The surface this nanobody covers is a leucine-rich patch of loops, with a short helix, a little strand and a few basic side chains. It belongs to a disease resistance R13L4/SHOC-2-like LRR domain-containing protein from cotton (Gossypium), and the sequence may be just one domain of it.

Target: MNLRGTIPSQLGKLSFLLSLDLSSNNFYGHLPTELGQLHRLRIIQLSYNGLNGEIPTWLGNLHRVQRLEMKNNNFTGTIHQTLVNMSNLEILNLEFNQLSVQAPSSIVNISSLKAIDPIK

Starting nanobody: QVQLQESGGGLVEAGGSLRLSCLGSGLVDSILGYGWFRQAPGKEREFVASITTILNIINYADSVKGRFTISRDNAKNTVYLQMSSLKPEDTAVYYCAGQLDSEPDVWGQGTQVTVSS

Computed backbone of the complex, before any changes:
């Protein structure tokens, strides 16, 4: 789909979601904090959009997420240490953003993590 | 003020197909998403499939991927679960649920699906 605009905050009320794939659209703006309520999520694919702001700290609340792919956006700043709380994370891809530093050293302690592509 | 009613359950042989329907009535425009759940005797209720009214996002449980299809007919206020390649382990009461913006989730009363070998 070729969607555009901001990601609707009402998605945070859809607690049934296991997988959120909005990749390859024209979404812009910050990820709404309401997505931090989606505790059943296992897969987040938001690659290839125009999303900006920092990598949200509320991602650390999403303990079931196994795959987080947000490459090719406009995210800035640093990767916050709260991402260590994503204890089931297996794949993290943050390539092709404007992040200024490597992932925090503590993120390497996530025993489930199989691949990191955080900064290019 | 939203009500959901399931239909289409029944007895079917393994390998067979069934289509469940979930008819919404009342203020159905307030529904943000629909889900199908199932509960077998002695087990916890488990997620099967969901479809959102915002962005039409569809999710399936791993156990039903490739066999079940969720769909929506907005003109009829109906959500369907097309079940194919049914297995005895799919035997359960199937529930339709709707998520609302500012109110608790709405649940139907359930429809029994029994898959014989």
């Amino acid at each position: 789909m070729n969607l555009r605009g901001t990601i609707p905050s009402q998605l945070g009320k859809l607690s049934f979601l296991l997988s959120l794939d909005l990749s390859s659209n024209n979404f812009y703006g910050h990820l709404p904090t309401e997505l931090g309520q989606l505790h059943r999520l296992r897969i987040i694919q938001l690659s290839y959009n125009g999303l900006n702001g920092e990598i949200p700290t509320w991602l650390g609340n999403l303990h079931r997420v196994q795959r987080l792919e947000m490459k090719n956006n406009n995210f800035t700043g640093t990767i916050h240490q709260t991402l260590v709380n994503m204890s089931n994370l297996e794949i993290l891809n943050l390539e092709f953003n404007q992040l200024s530093v490597q992932a925090p050293s503590s993120i390497v302690n996530i025993s489930s993590l199989k691949a990191i592509d955080p900064i290019k | 003020q939203v009500q959901l009613q399931e239909s289409g359950g029944g007895l079917v042989e393994a390998g067979g197909s069934l289509r469940l329907s979930c008819l919404g009535s009342g203020l159905v425009d307030s529904i943000l998403g629909y889900g199908w759940f199932r509960q077998a005797p002695g087990k916890e209720r488990e997620f099967v499939a969901s479809i959102t009214t915002i962005l039409n996002i569809i999710n399936y449980a791993d156990s039903v991927k490739g066999r079940f299809t969720i769909s929506r007919d907005n003109a009829k206020n109906t959500v369907y679960l097309q079940m194919s390649s049914l297995k005895p382990e799919d035997t359960a009461v199937y529930y339709c649920a709707g998520q609302l913006d500012s109110e608790p989730d709405v649940w139907g009363q359930g429809t029994q699906v029994t898959v014989s070998s």

Every structure and every shift in binding here comes from computation, not from experiment. Numbering runs sequentially along each chain instead of following an antibody scheme. Mutations are always in the binder, and each mutant is built on and compared with the working design, the best so far.

Binder G33, in CDR1, only grazes target L14. What does G33D do?

Result: Predicted affinity falls sharply, and the complex cannot be modelled with confidence. A charged side chain may be hard to fit beside leucine where glycine had none.

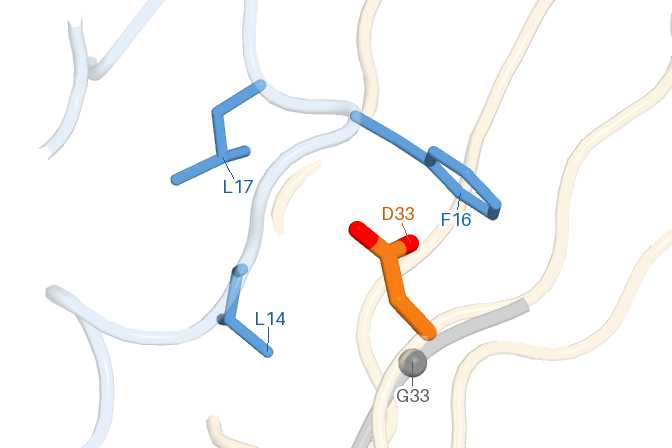
G33D with target L14, F16 and L17; close-ups show the old side chain in gray, the new in orange and target residues in blue. Here and below, any dashes link polar atoms that lie close in one sampled model; the text goes by what most predictions agree on, which may be fewer bonds.

Binder L100, in CDR3, has no lasting contact with the target. How does L100P fare?

Result: It is predicted to be beneficial and joins the working design. P100 merely brushes target K13, but binder E103 gains a backbone hydrogen bond to that lysine and binder D105 a salt bridge. Binder I54 trades target P8 for L14. Proline restricts the backbone, so it may hold CDR3 in a useful shape.

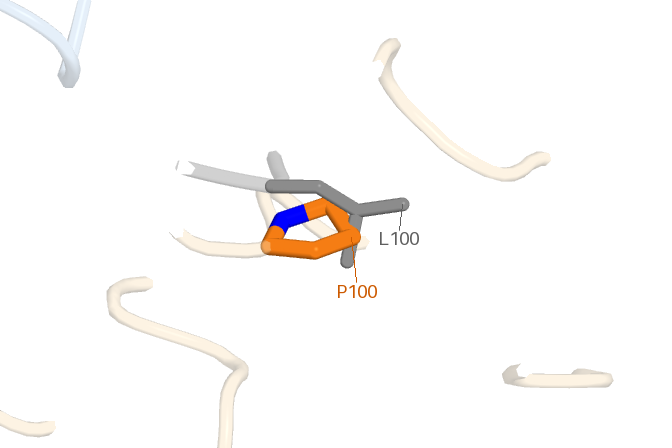
L100P, with no target residue near enough to draw.

Binder S50 rests on target F16, and binder L55 on target P8, L11, L22 and F27. Binder Q99 lies against target L14 and F16 and hydrogen-bonds to S15 and the K13 backbone. What about S50A, L55I and Q99Y together?

Result: Computed binding goes down steeply. A50 keeps F16, but I55 retains only P8 and L22, and Y99 only F16, with no hydrogen bonds. Binder F37 and A97 also leave F16. Any of these losses could contribute.

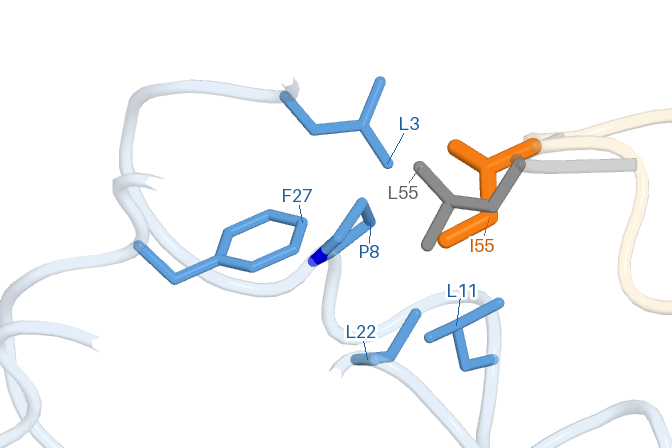
L55I with target L3, P8, L11, L22 and F27.

Binder T52, in CDR2, sits against target L14. What happens when T52S removes a methyl group?

Result: The mutant comes out ahead in the prediction and becomes the working design. S52 still meets L14, and binder Q99 now also packs against target K13. The smaller side chain may let the surfaces settle together.

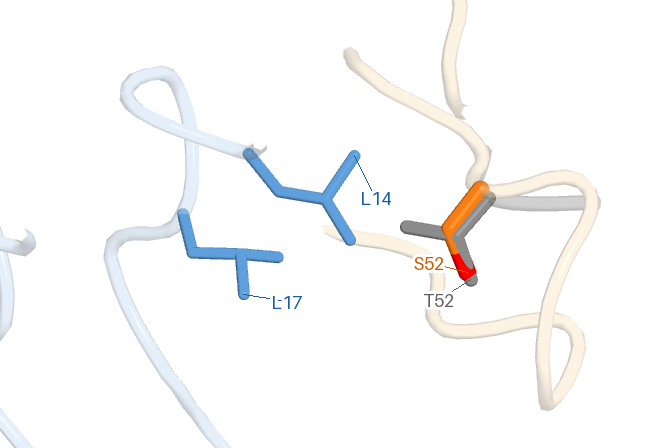
T52S with target L14 and L17.

Nearby, binder I54 covers target Q10, L11 and L14. What follows from I54S?

Result: Predicted affinity falls. S54 holds no stable contact, and binder S52 loses L14 too. A small polar group probably cannot replace isoleucine's hydrophobic cover over the leucines.

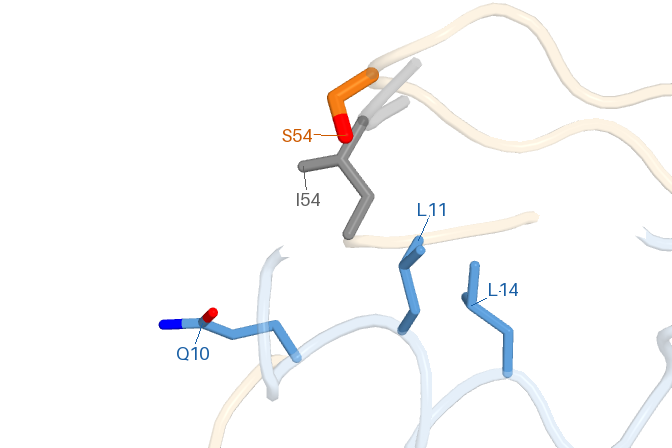
I54S with target Q10, L11 and L14.

Binder I57 leans on target L17, while binder P100 and D101 skim target K13 and Q10, respectively. How do I57P, P100L and D101P act together?

Result: The combination is far inferior by the score and yields no reliable pose. It undoes the earlier proline and constrains the backbone at two new places, but these effects cannot be separated.

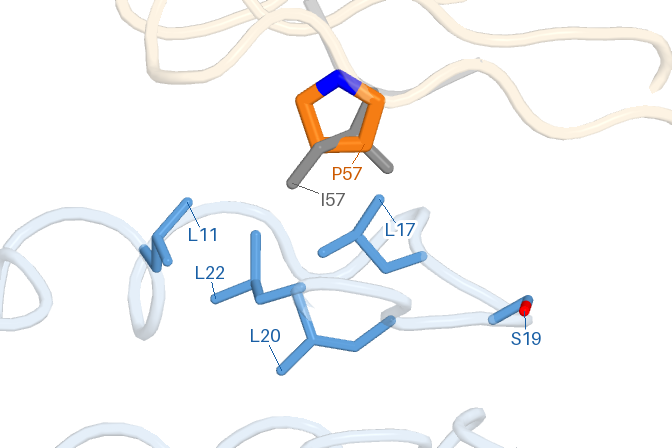
I57P with target L11, L17, S19, L20 and L22.

Binder G35 just reaches target F16, binder N59 hydrogen-bonds to the backbone of target L18 and S19, and binder Q99 spans target K13 to F16. What comes of G35V, N59L and Q99W?

Result: They are predicted to be strongly deleterious, with no trustworthy model of the complex. Losing two hydrogen-bonding amides and adding bulk near F16 are both plausible causes.

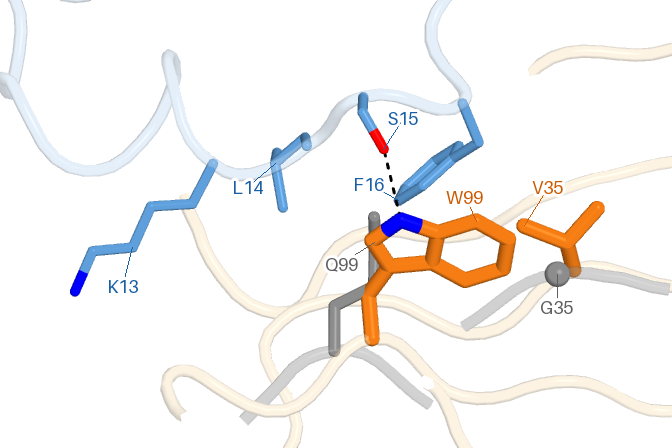
Q99W and G35V with target K13, L14, S15 and F16.

Binder D101 has only a glancing contact with target Q10. Does D101E, one carbon longer, change anything?

Result: It is predicted to be neutral and is not kept. E101 grazes Q10 and target K13, apparently too lightly to matter.

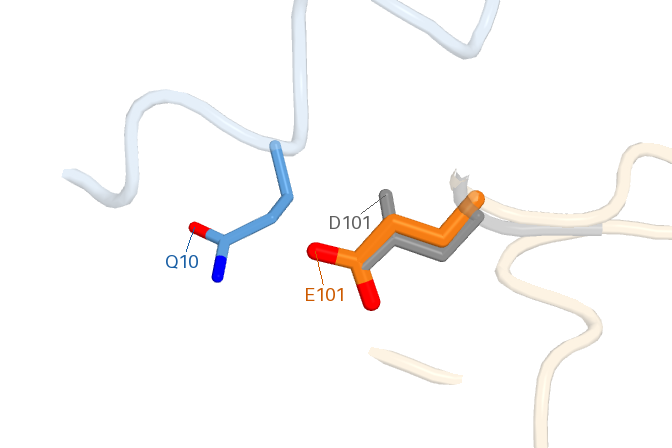
D101E with target Q10.

Binder L32 lies against target Q10 and K13, binder I57 against target L17, and binder D101 at the edge of Q10. What is the effect of L32M, I57Y and D101L?

Result: This mutant comes out far behind in the prediction. Its placement is too uncertain for contacts to show which mutation is responsible.

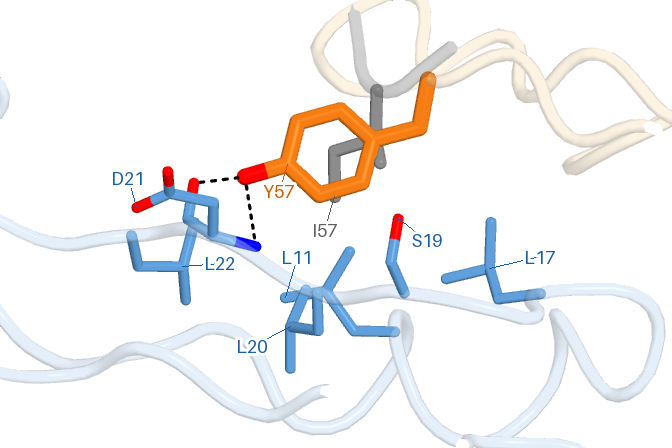
I57Y with target L11, L17, S19, L20, D21 and L22.

Binder S102, in CDR3, makes no persistent contact. What does a negative charge, S102D, bring?

Result: Computed binding stays about level, and the working design keeps serine. D102 also stays clear of the target, so the charge seems to find no partner.

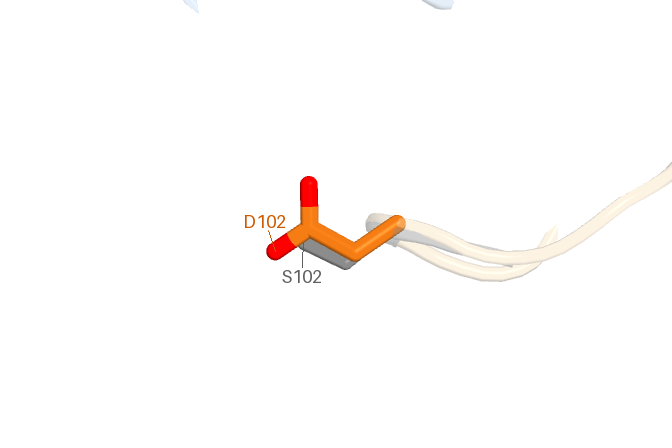
S102D, with no target residue within drawing range.

Binder P100 and D101 lightly touch target K13 and Q10, and binder D105 forms a salt bridge with K13. How does CDR3 respond to P100Y, D101N and D105V?

Result: Predicted affinity falls a long way. Y100 has no stable contact, N101 brushes K13, and V105 meets target F16 in place of the salt bridge. Losing that charge pair or the proline could explain the drop, though neither is isolated.

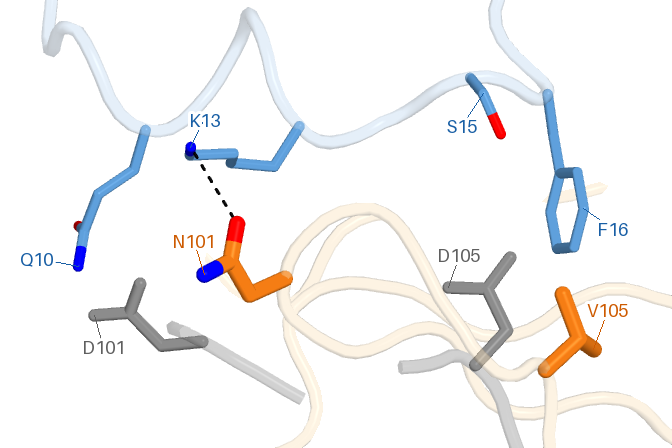
D105V and D101N with target Q10, K13, S15 and F16.

Binder Q99 packs on target K13, L14 and F16 and hydrogen-bonds to S15 and the K13 backbone. What if Q99N keeps the amide but shortens it?

Result: Computed binding goes down heavily. N99 holds none of those contacts, and binder F37 and F47 come off F16. Glutamine's length seems necessary to bring the amide to its partners.

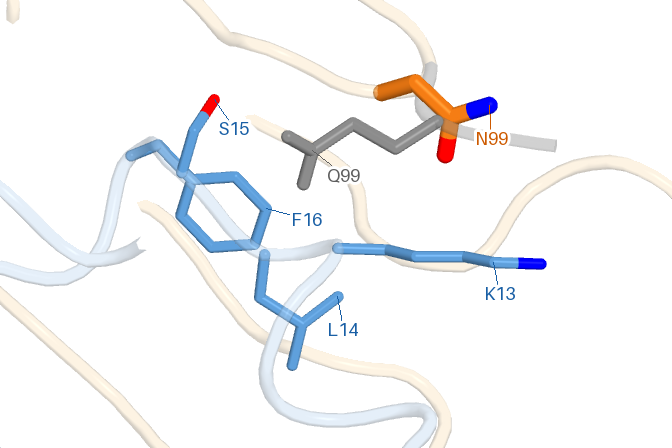
Q99N with target K13, L14, S15 and F16.

Binder I57 touches only target L17. How does I57Y behave alone?

Result: It is far inferior by the score. Yet Y57 contacts target L17, S19, L20 and D21, with hydrogen bonds to the backbone of S19 and D21. Meanwhile binder I54 loses target L14, and binder L55 loses target P8 and L11. The ring may gain its contacts by pulling the rest of CDR2 out of place.

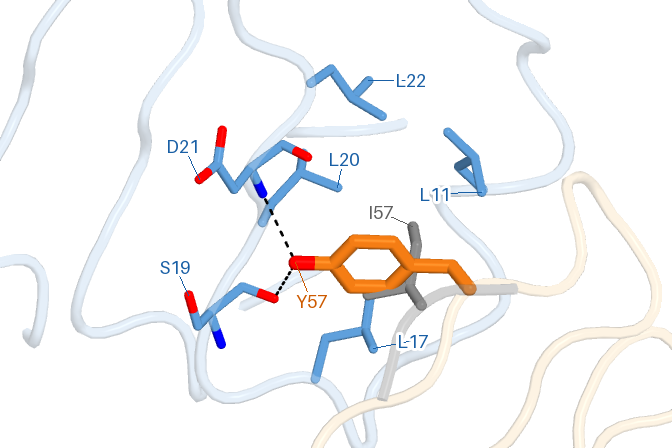
I57Y with target L11, L17, S19, L20, D21 and L22.

Binder G33 still just grazes target L14. What does G33D do now that P100 and S52 are present?

Result: Again it is predicted to be strongly deleterious. This time D33 is modelled against target L14 and F16, while binder L32, F47 and I54 each lose a contact. Crowding, or burying a charge among hydrophobic groups, is the likely cost.

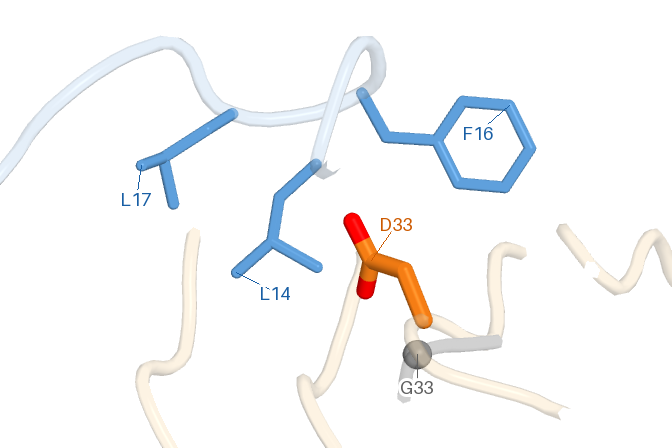
G33D with target L14, F16 and L17.

Binder G35 skims target F16, binder I54 covers target Q10, L11 and L14, and binder Q99 hydrogen-bonds along target K13 to S15. What do G35W, I54M and Q99M produce?

Result: The mutant comes out well behind in the prediction, by a large margin. W35 reaches F16, but binder F37 and F47 lose it. M54 swaps L14 for target P8, and M99 keeps L14 and F16 without the hydrogen bonds. Added grease apparently does not make up for these losses, nor does a new salt bridge from binder D101 to K13.

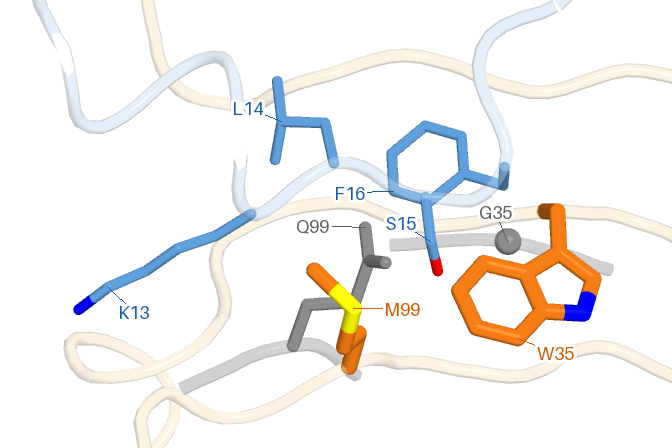
Q99M and G35W with target K13, L14, S15 and F16.

Binder L55 nestles among target P8, L11, L22 and F27, binder G98 has no regular contact, and binder D101 grazes target Q10. Where do L55Y, G98F and D101E lead?

Result: Predicted affinity rises, and all three enter the working design. Y55 keeps leucine's partners and adds target L3. E101 packs against Q10, and F98 has no stable contact, though binder W107 now reaches target F16. Since D101E alone is neutral, fuller packing by tyrosine or an indirect effect of F98 seems more likely, but neither is tested separately.

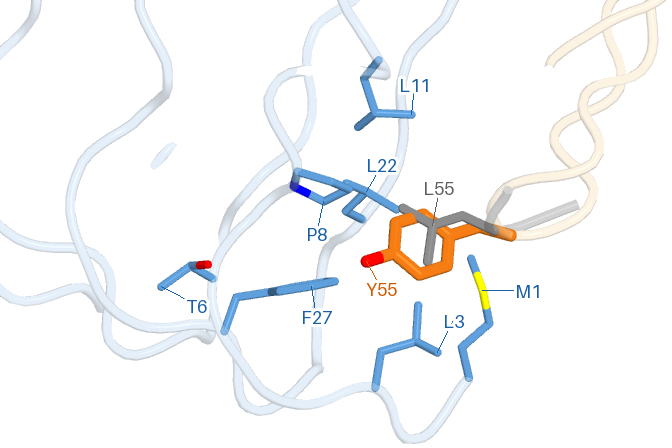
L55Y with target M1, L3, T6, P8, L11, L22 and F27.

Binder G33 borders target L14, binder Y55 sits among target L3, P8, L11, L22 and F27, and binder E103 has a backbone hydrogen bond to target K13. What happens with G33L, Y55V and E103R?

Result: Computed binding goes down drastically, and no dependable pose emerges. Crowding at 33, poorer filling at 55 and a positive charge near K13 are all possible reasons.

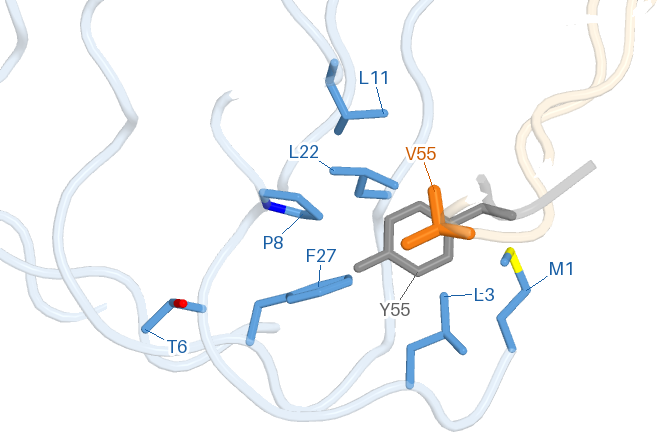
Y55V with target M1, L3, T6, P8, L11, L22 and F27.

The best design overall carries T52S, L55Y, G98F, L100P and D101E. It is far superior to the start by the score, and its interface is modelled with confidence.

Final nanobody: QVQLQESGGGLVEAGGSLRLSCLGSGLVDSILGYGWFRQAPGKEREFVASISTIYNIINYADSVKGRFTISRDNAKNTVYLQMSSLKPEDTAVYYCAFQPESEPDVWGQGTQVTVSS

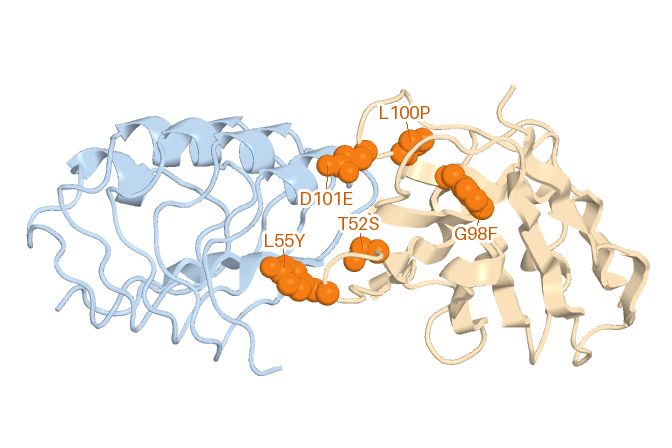
The final complex, with the target pale blue, the binder pale orange and side chains that differ from the start as orange spheres.

So what does this target want? The predictions favor hydrophobic cover from CDR2: isoleucine at 54 over target L11, isoleucine at 57 on target L17, and a large side chain at 55, tyrosine in the best design, in the cluster around target L22 and F27. A small serine suits 52. Target F16 is surrounded by binder F37, F47, S50, A97, Q99 and W107.

On the polar side, they favor glutamine at 99, long enough to hydrogen-bond to target S15 and the K13 backbone, and proline at 100, which accompanies the salt bridge from binder D105 to K13. Binder N59 bonds to the target's L18 and S19 backbone and binder D62 pairs with target R42, though neither is tested alone. Positions 101 and 102 tolerate the acidic substitutions tried.

The predictions argue against aspartate at 33, serine at 54, tyrosine at 57 and a shortened amide at 99. Bulk at 35 is suspect, but appears only in combinations. Above all, a new contact deserves caution when it comes at the expense of neighboring ones.